Mutating a minibinder against bacterial ribosomal protein bL17

The starting design is a 65-residue minibinder with three helices and an extended N-terminal loop, which lies along a strand of the bacterial large ribosomal subunit protein bL17. Every structure and binding effect here is computed, not measured.

Target: MPTPRRAPRFGGSAAHQRLLLANMAASLFAAEGIVTTEAKAKALRPVAEKLITKAKKAHGSEDGSARRVHLMRQIQGYLGDSEMTAKLVKEVAPRYAQRNGGYIRILKLGTRQGDAAPMARIELV

Starting design: QYALFLDLGEDDAELRAFLRRLLRAGEESEEARRAAIEEQNARYLERYRERYPGKDTSWFDRWSQ

In silico complex, binder last:
């Protein structure tokens, strides 16, 4: 039996998938909850949790320090948006100062009519 | 209140435009932020109706709230 190769979960090139995830992560942080396909929600959660972890470390770093600048650049390099990066570090991450992981919840919503796509809600806890 | 990203042909430019509108609205007020999400969800509902004419849309209220 040939071994199936794992294509990117939602089609397109790796660069397209990466841009889609970055845009969805930014929107998740700005809206605090989104509904999308189950496949996209599952792909998005580890990305969003890693970004929150970096943002917590940046929030805990002294303003203007090399560590904070480095972490802010990593987050902005992923999200591609400085305003959302600042919001993630200054407004979102502080909510999770007392938590190690588990910042993102996924709730399966069933299939949508039409194409029966499995749908999910992904949100900040 | 949830923003809908229904995988109905949106591209990166559409997603970035929504992010801009949402962030601008949020700087103005929470009410403006919620209105921006509602406007985006209405656009997705319209796109869904065009793609799947006559199909049930009761999920829209359930999933956007």
């Amino acid at each position: 039996m040939p071994t199936p190769r794992r294509a990117p979960r939602f089609g397109g090139s790796a660069a397209h998938q990466r841009l889609l995830l970055a845009n969805m992560a930014a929107s998740l942080f700005a809206a605090e909850g989104i509904v999308t396909t189950e496949a996209k929600a599952k792909a998005l959660r580890p990305v969003a949790e890693k970004l929150i972890t970096k943002a917590k470390k940046a929030h805990g770093s002294e303003d203007g320090s090399a560590r904070r600048v480095h972490l802010m650049r990593q987050i902005q390099g992923y999200l591609g948006d400085s305003e959302m990066t600042a919001k993630l570090v200054k407004e979102v991450a502080p909510r999770y100062a007392q938590r190690n992981g588990g910042y993102i919840r996924i709730l399966k919503l069933g299939t949508r009519q039409g194409d029966a796509a499995p749908m999910a809600r992904i949100e900040l806890v | 209140q949830y923003a809908l990203f229904l995988d109905l042909g949106e591209d990166d430019a559409e997603l970035r435009a929504f992010l801009r509108r949402l962030l601008r609205a949020g700087e103005e007020s929470e009410e403006a932020r919620r209105a921006a999400i509602e406007e985006q969800n209405a656009r997705y509902l319209e796109r869904y109706r065009e793609r799947y004419p006559g199909k049930d849309t009761s999920w829209f209220d359930r999933w956007s709230q």

The binder's loop pairs with the target backbone at G33 and V35. Helix 1 runs past target N23, A26 and A30 to the acidic D81 and E83, while helices 2 and 3 meet target L109 to D115. Each mutant is compared with the parent, meaning the best design so far.

The first mutant combines F5->P and F18->T. Binder F5 rests against target S27 and I34 and makes backbone hydrogen bonds to V35 and T36, while F18 in helix 1 only grazes target S27. The prediction for the pair suggests poorer binding. P5 keeps just a faint contact with target V35. Proline has no backbone NH and probably disrupts the strand pairing, though T18 may contribute.

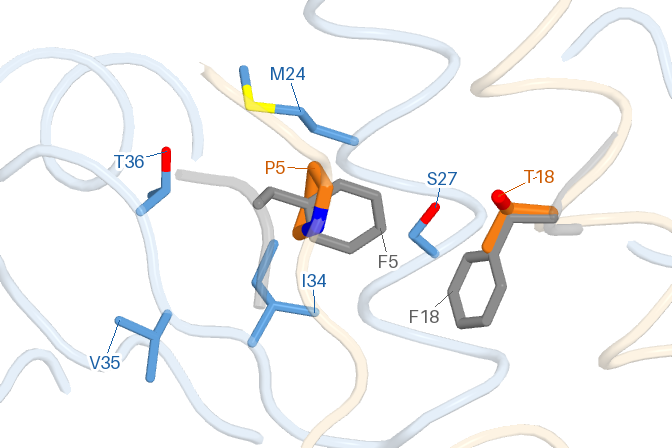
F5->P and F18->T near target S27, I34, V35 and T36, with old side chains gray, new ones orange and target residues blue. The close-ups each come from a single predicted structure, whose polar contacts are dashed; the description keeps to bonds found in a majority of the models.

Next come Y48->F and W63->Y. Y48 in helix 2 hydrogen bonds to the backbone of target Q113, and W63 in helix 3 covers target V35, L109, T111, R112 and M119. The computed verdict is neutral for binding. F48 loses the hydrogen bond, and Y63 reaches the same patch except for target T111, so similar aromatic rings seem adequate.

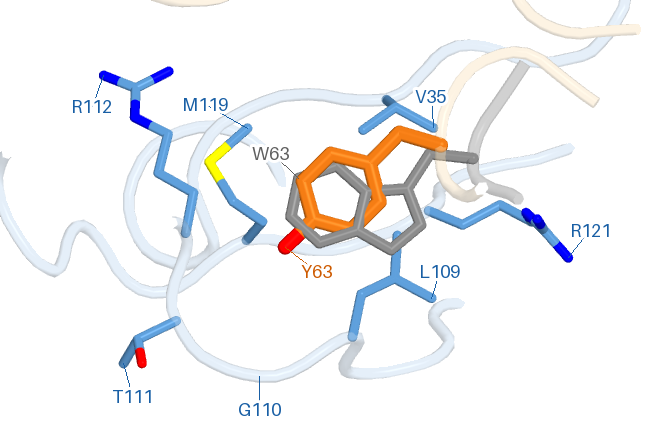
W63->Y beside target V35, L109, T111, R112 and M119.

F18->L is paired with Y52->T. Binder F18 brushes target S27, and the loop residue Y52 lies against target G114 and D115, hydrogen bonding to the latter. In this model, the binder appears worse at binding. Neither new residue holds a steady target contact. Threonine may be too short to reach, but losing F18 could also matter.

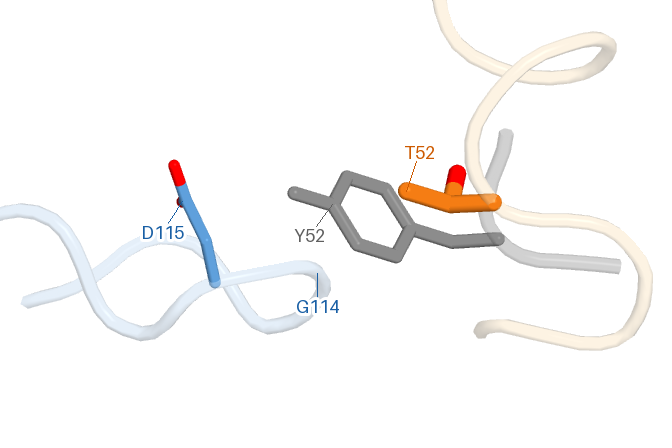
Y52->T beside target G114 and D115.

E27->Q changes a helix 1 glutamate that sits near another negative charge, target E83. Predicted affinity stays about level with the parent. Q27 hydrogen bonds to target E83, but trading repulsion for a neutral contact is apparently too little to register.

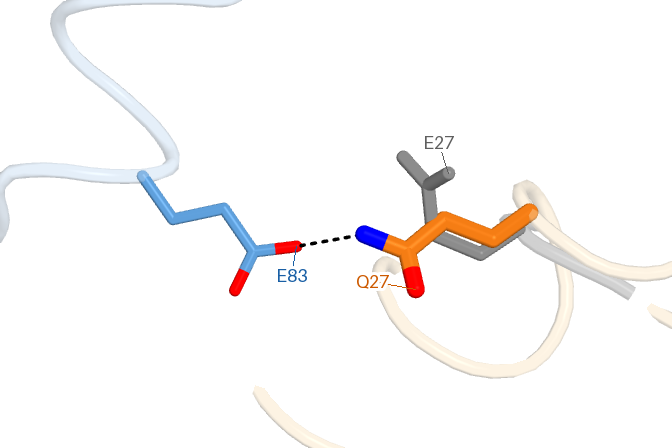
E27->Q beside target E83.

L6->E comes with R16->L. The backbone of binder L6 hydrogen bonds to target R112, and R16 in helix 1 lightly touches target N23 and G80. After these mutations, predicted affinity is far lower. The binder can no longer be placed reliably, so there are no contacts to explain the drop or assign it to either mutation.

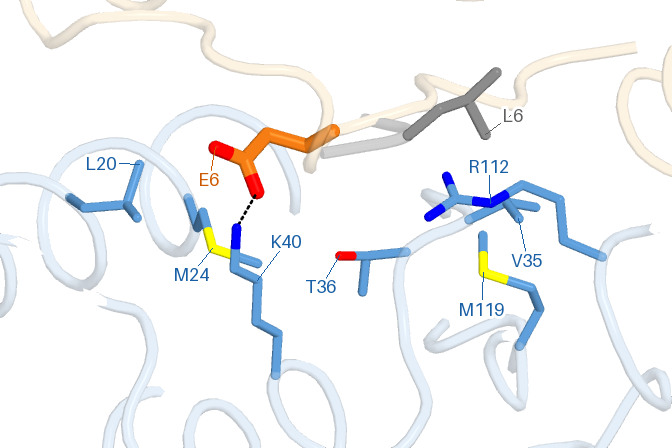
L6->E with target V35, T36, K40 and R112.

E27->R returns to the binder glutamate facing target E83. Following this mutation, the target is expected to be bound better than by the parent. R27 lies against target E83 and forms a salt bridge with it. Since glutamine makes little difference, the gain probably comes from the opposite charge and longer reach. This mutant becomes the parent.

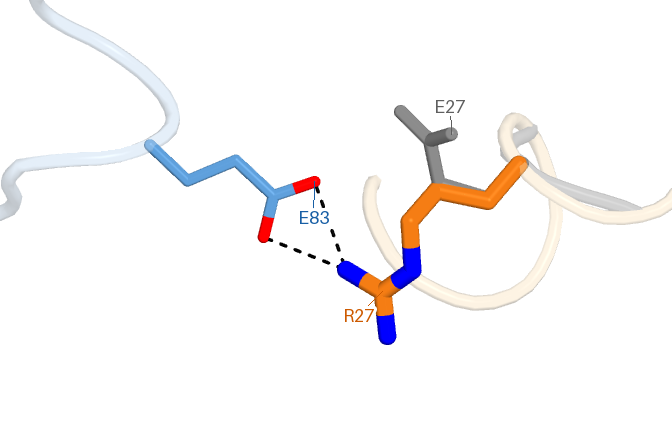
E27->R beside target E83.

Y2->W enlarges a loop residue that contacts target G33, I34, V35 and R121 and hydrogen bonds to E123. Modelling suggests essentially unchanged binding. W2 only skims the surface, and binder A3 loses its backbone bond to target G33, so these contacts at the tip may contribute little.

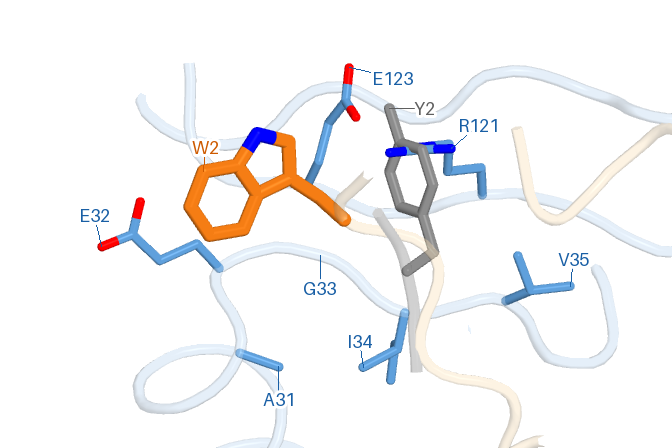
Y2->W near target G33, I34, V35, R121 and E123.

D12->L and I37->F go in together. D12, early in helix 1, touches target L19 and bonds through its backbone to target N23, while I37 in helix 2 touches target A31. The pair comes out neutral for predicted binding. L12 meets target H16, L19 and L20, and F37 stays on target A31. Binder L4 gains strand contacts as Y2 loses them, so gains and losses may cancel.

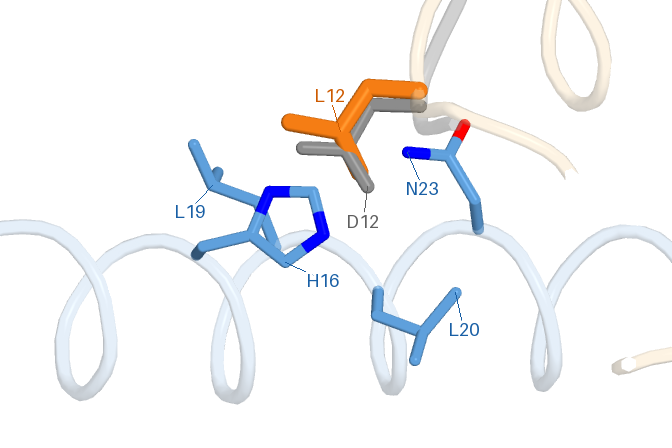
D12->L near target H16, L19, L20 and N23.

R20->E reverses a helix 1 charge that forms salt bridges with target D81 and E83. In this model, the binder appears no better or worse at binding. E20 has no lasting target contact, and binder L4 again takes over strand contacts from Y2. Either those bridges are worth little or the loop rearrangement offsets their loss.

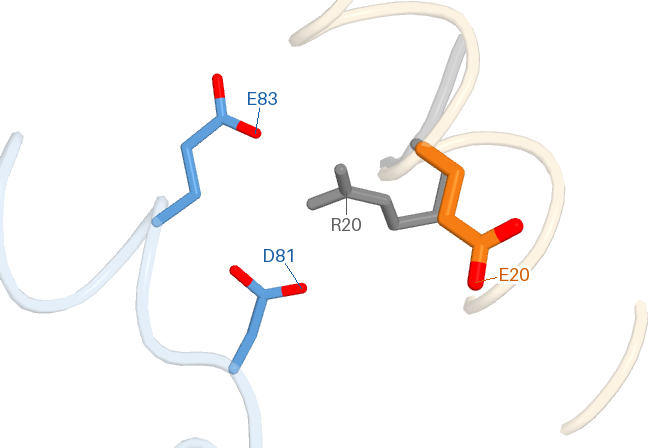
R20->E beside target D81 and E83.

D12->P replaces the binder aspartate next to target L19 and N23. For this mutant, predicted affinity rises relative to the parent. P12 itself hardly touches target N23, but binder A3 gains target I34 and R121, and binder L4 gains target A31, as Y2 gives up strand contacts. Leucine also removes the charge, with no gain alongside F37, so proline may help by stiffening the start of the helix and repositioning the loop. P12 is carried forward with R27.

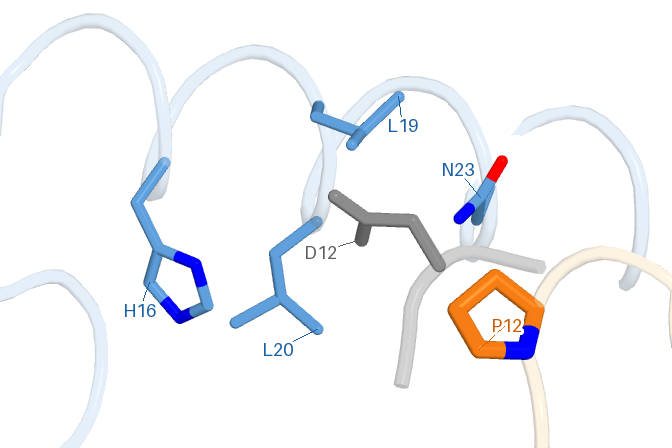
D12->P near target H16, L19, L20 and N23.

L6->F alters a loop residue that, in this parent, touches target I34 and pairs with the V35 backbone, as binder F5 does in the starting design. The target is expected to be bound less well than by the parent. F6 keeps both contacts and adds target S27, but binder L19 loses target S27 and A30. The larger ring may be nudging helix 1 away.

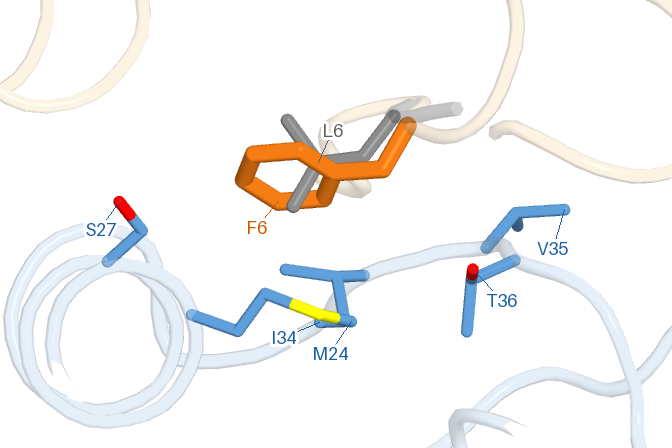
L6->F near target M24, S27, I34 and V35.

L23->W changes a helix 1 leucine nestled among target A30, E83, M84 and K87. The calculation suggests about the same binding. Of those contacts, W23 keeps only target K87, and the contacts do not explain why this costs so little.

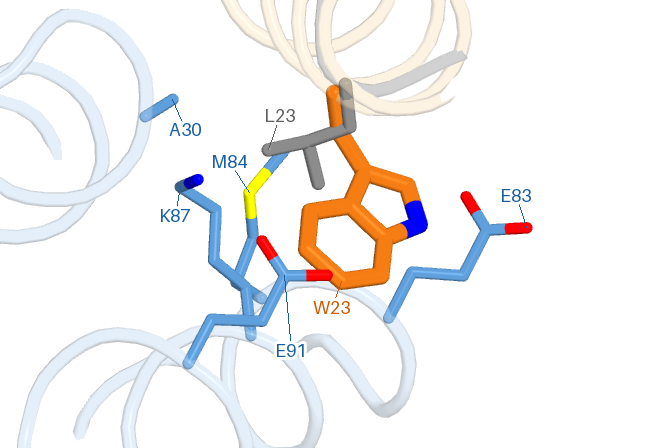
L23->W near target A30, E83, M84 and K87.

F5->H is combined with E30->P. Binder F5 now rests on target V35, and E30 in helix 2 has no steady target contact. The computed verdict is stabilizing for binding. H5 stays on target V35, binder W63 gains contact with that same valine, and P30 remains off the interface. Proline might steady helix 2, or histidine might suit the shifted loop, but neither is tested alone. Both join the parent.

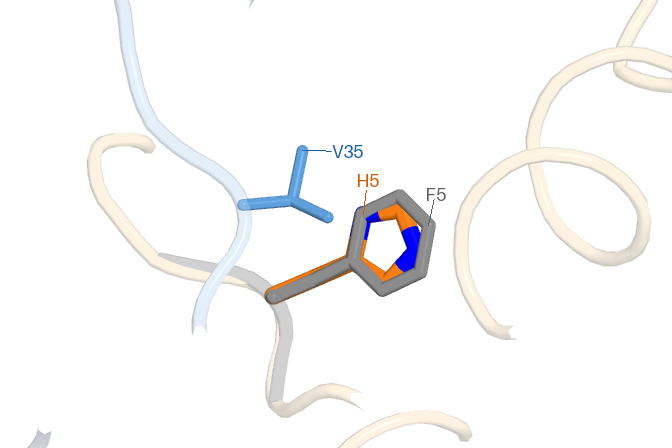
F5->H beside target V35.

W63->N replaces the binder ring spanning target V35, L109 to R112 and M119, which also hydrogen bonds to the L109 backbone. In this model, the mutation appears to weaken binding. N63 retains only target L109 and a backbone bond to target R121. With tyrosine tolerated in an earlier pair, the likely requirement is a broad aromatic face.

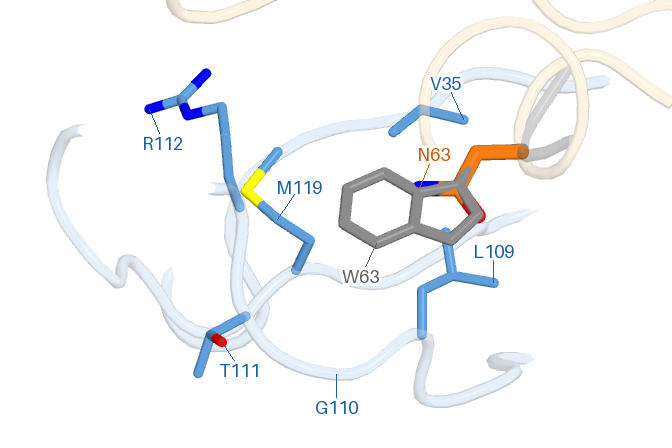
W63->N beside target V35, L109 to R112 and M119.

Y48->H changes the binder tyrosine lying on target R112 and Q113 and bonding to the Q113 backbone. Predicted affinity falls relative to the parent. H48 keeps the hydrogen bond but no longer packs against target Q113. Phenylalanine is tolerated in an earlier pair without that bond, so a larger, less polar ring probably matters more than the bond does.

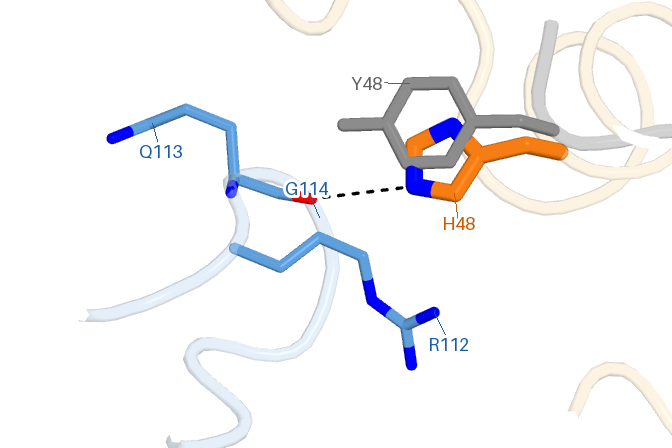
Y48->H beside target R112, Q113 and G114.

L6->F is tried on the parent carrying H5 and P30, where binder L6 still touches target I34 and pairs with V35. After the mutation, predicted affinity is lower. F6 adds target M24 and S27, while binder L19 loses target S27 and binder R16 loses its packing against target N23. Crowding of helix 1 is again plausible.

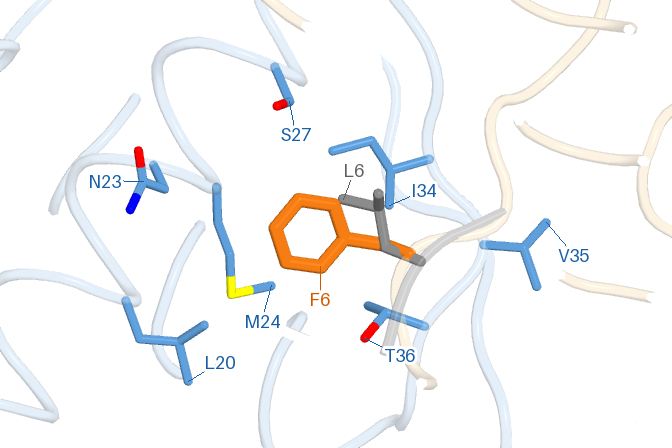
L6->F near target N23, M24, S27, I34 and V35.

The best design overall carries F5->H, D12->P, E27->R and E30->P. It is predicted to bind far better than the start, with a confidently modelled interface.

Final design: QYALHLDLGEDPAELRAFLRRLLRAGRESPEARRAAIEEQNARYLERYRERYPGKDTSWFDRWSQ

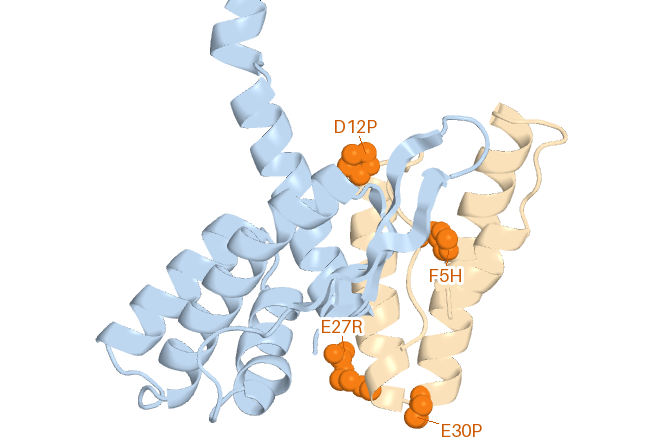
The final complex, with the target pale blue, the binder pale orange and the side chains that differ from the start as orange spheres.

The predictions favor a binder whose loop pairs with target G33 and V35 through positions 4 and 6, with leucine preferred to phenylalanine at 6. Binder L19, L22 and L23 cover the surface around target A30, although 23 tolerates tryptophan. The target stretch from L109 to D115 appears to want large aromatic rings at binder 48 and 63, and possibly 52. Proline is favored at binder 12, as is arginine at 27, though its salt bridge to target E83 is not among the final design's contacts. H5 and P30 are supported only as a pair.

The predictions argue against smaller polar residues at binder 48 and 63, and against the pairs P5 with T18, L18 with T52 and especially E6 with L16. They also caution against adding bulk just to gain contacts, since a side chain that touches more of the target may displace its neighbours.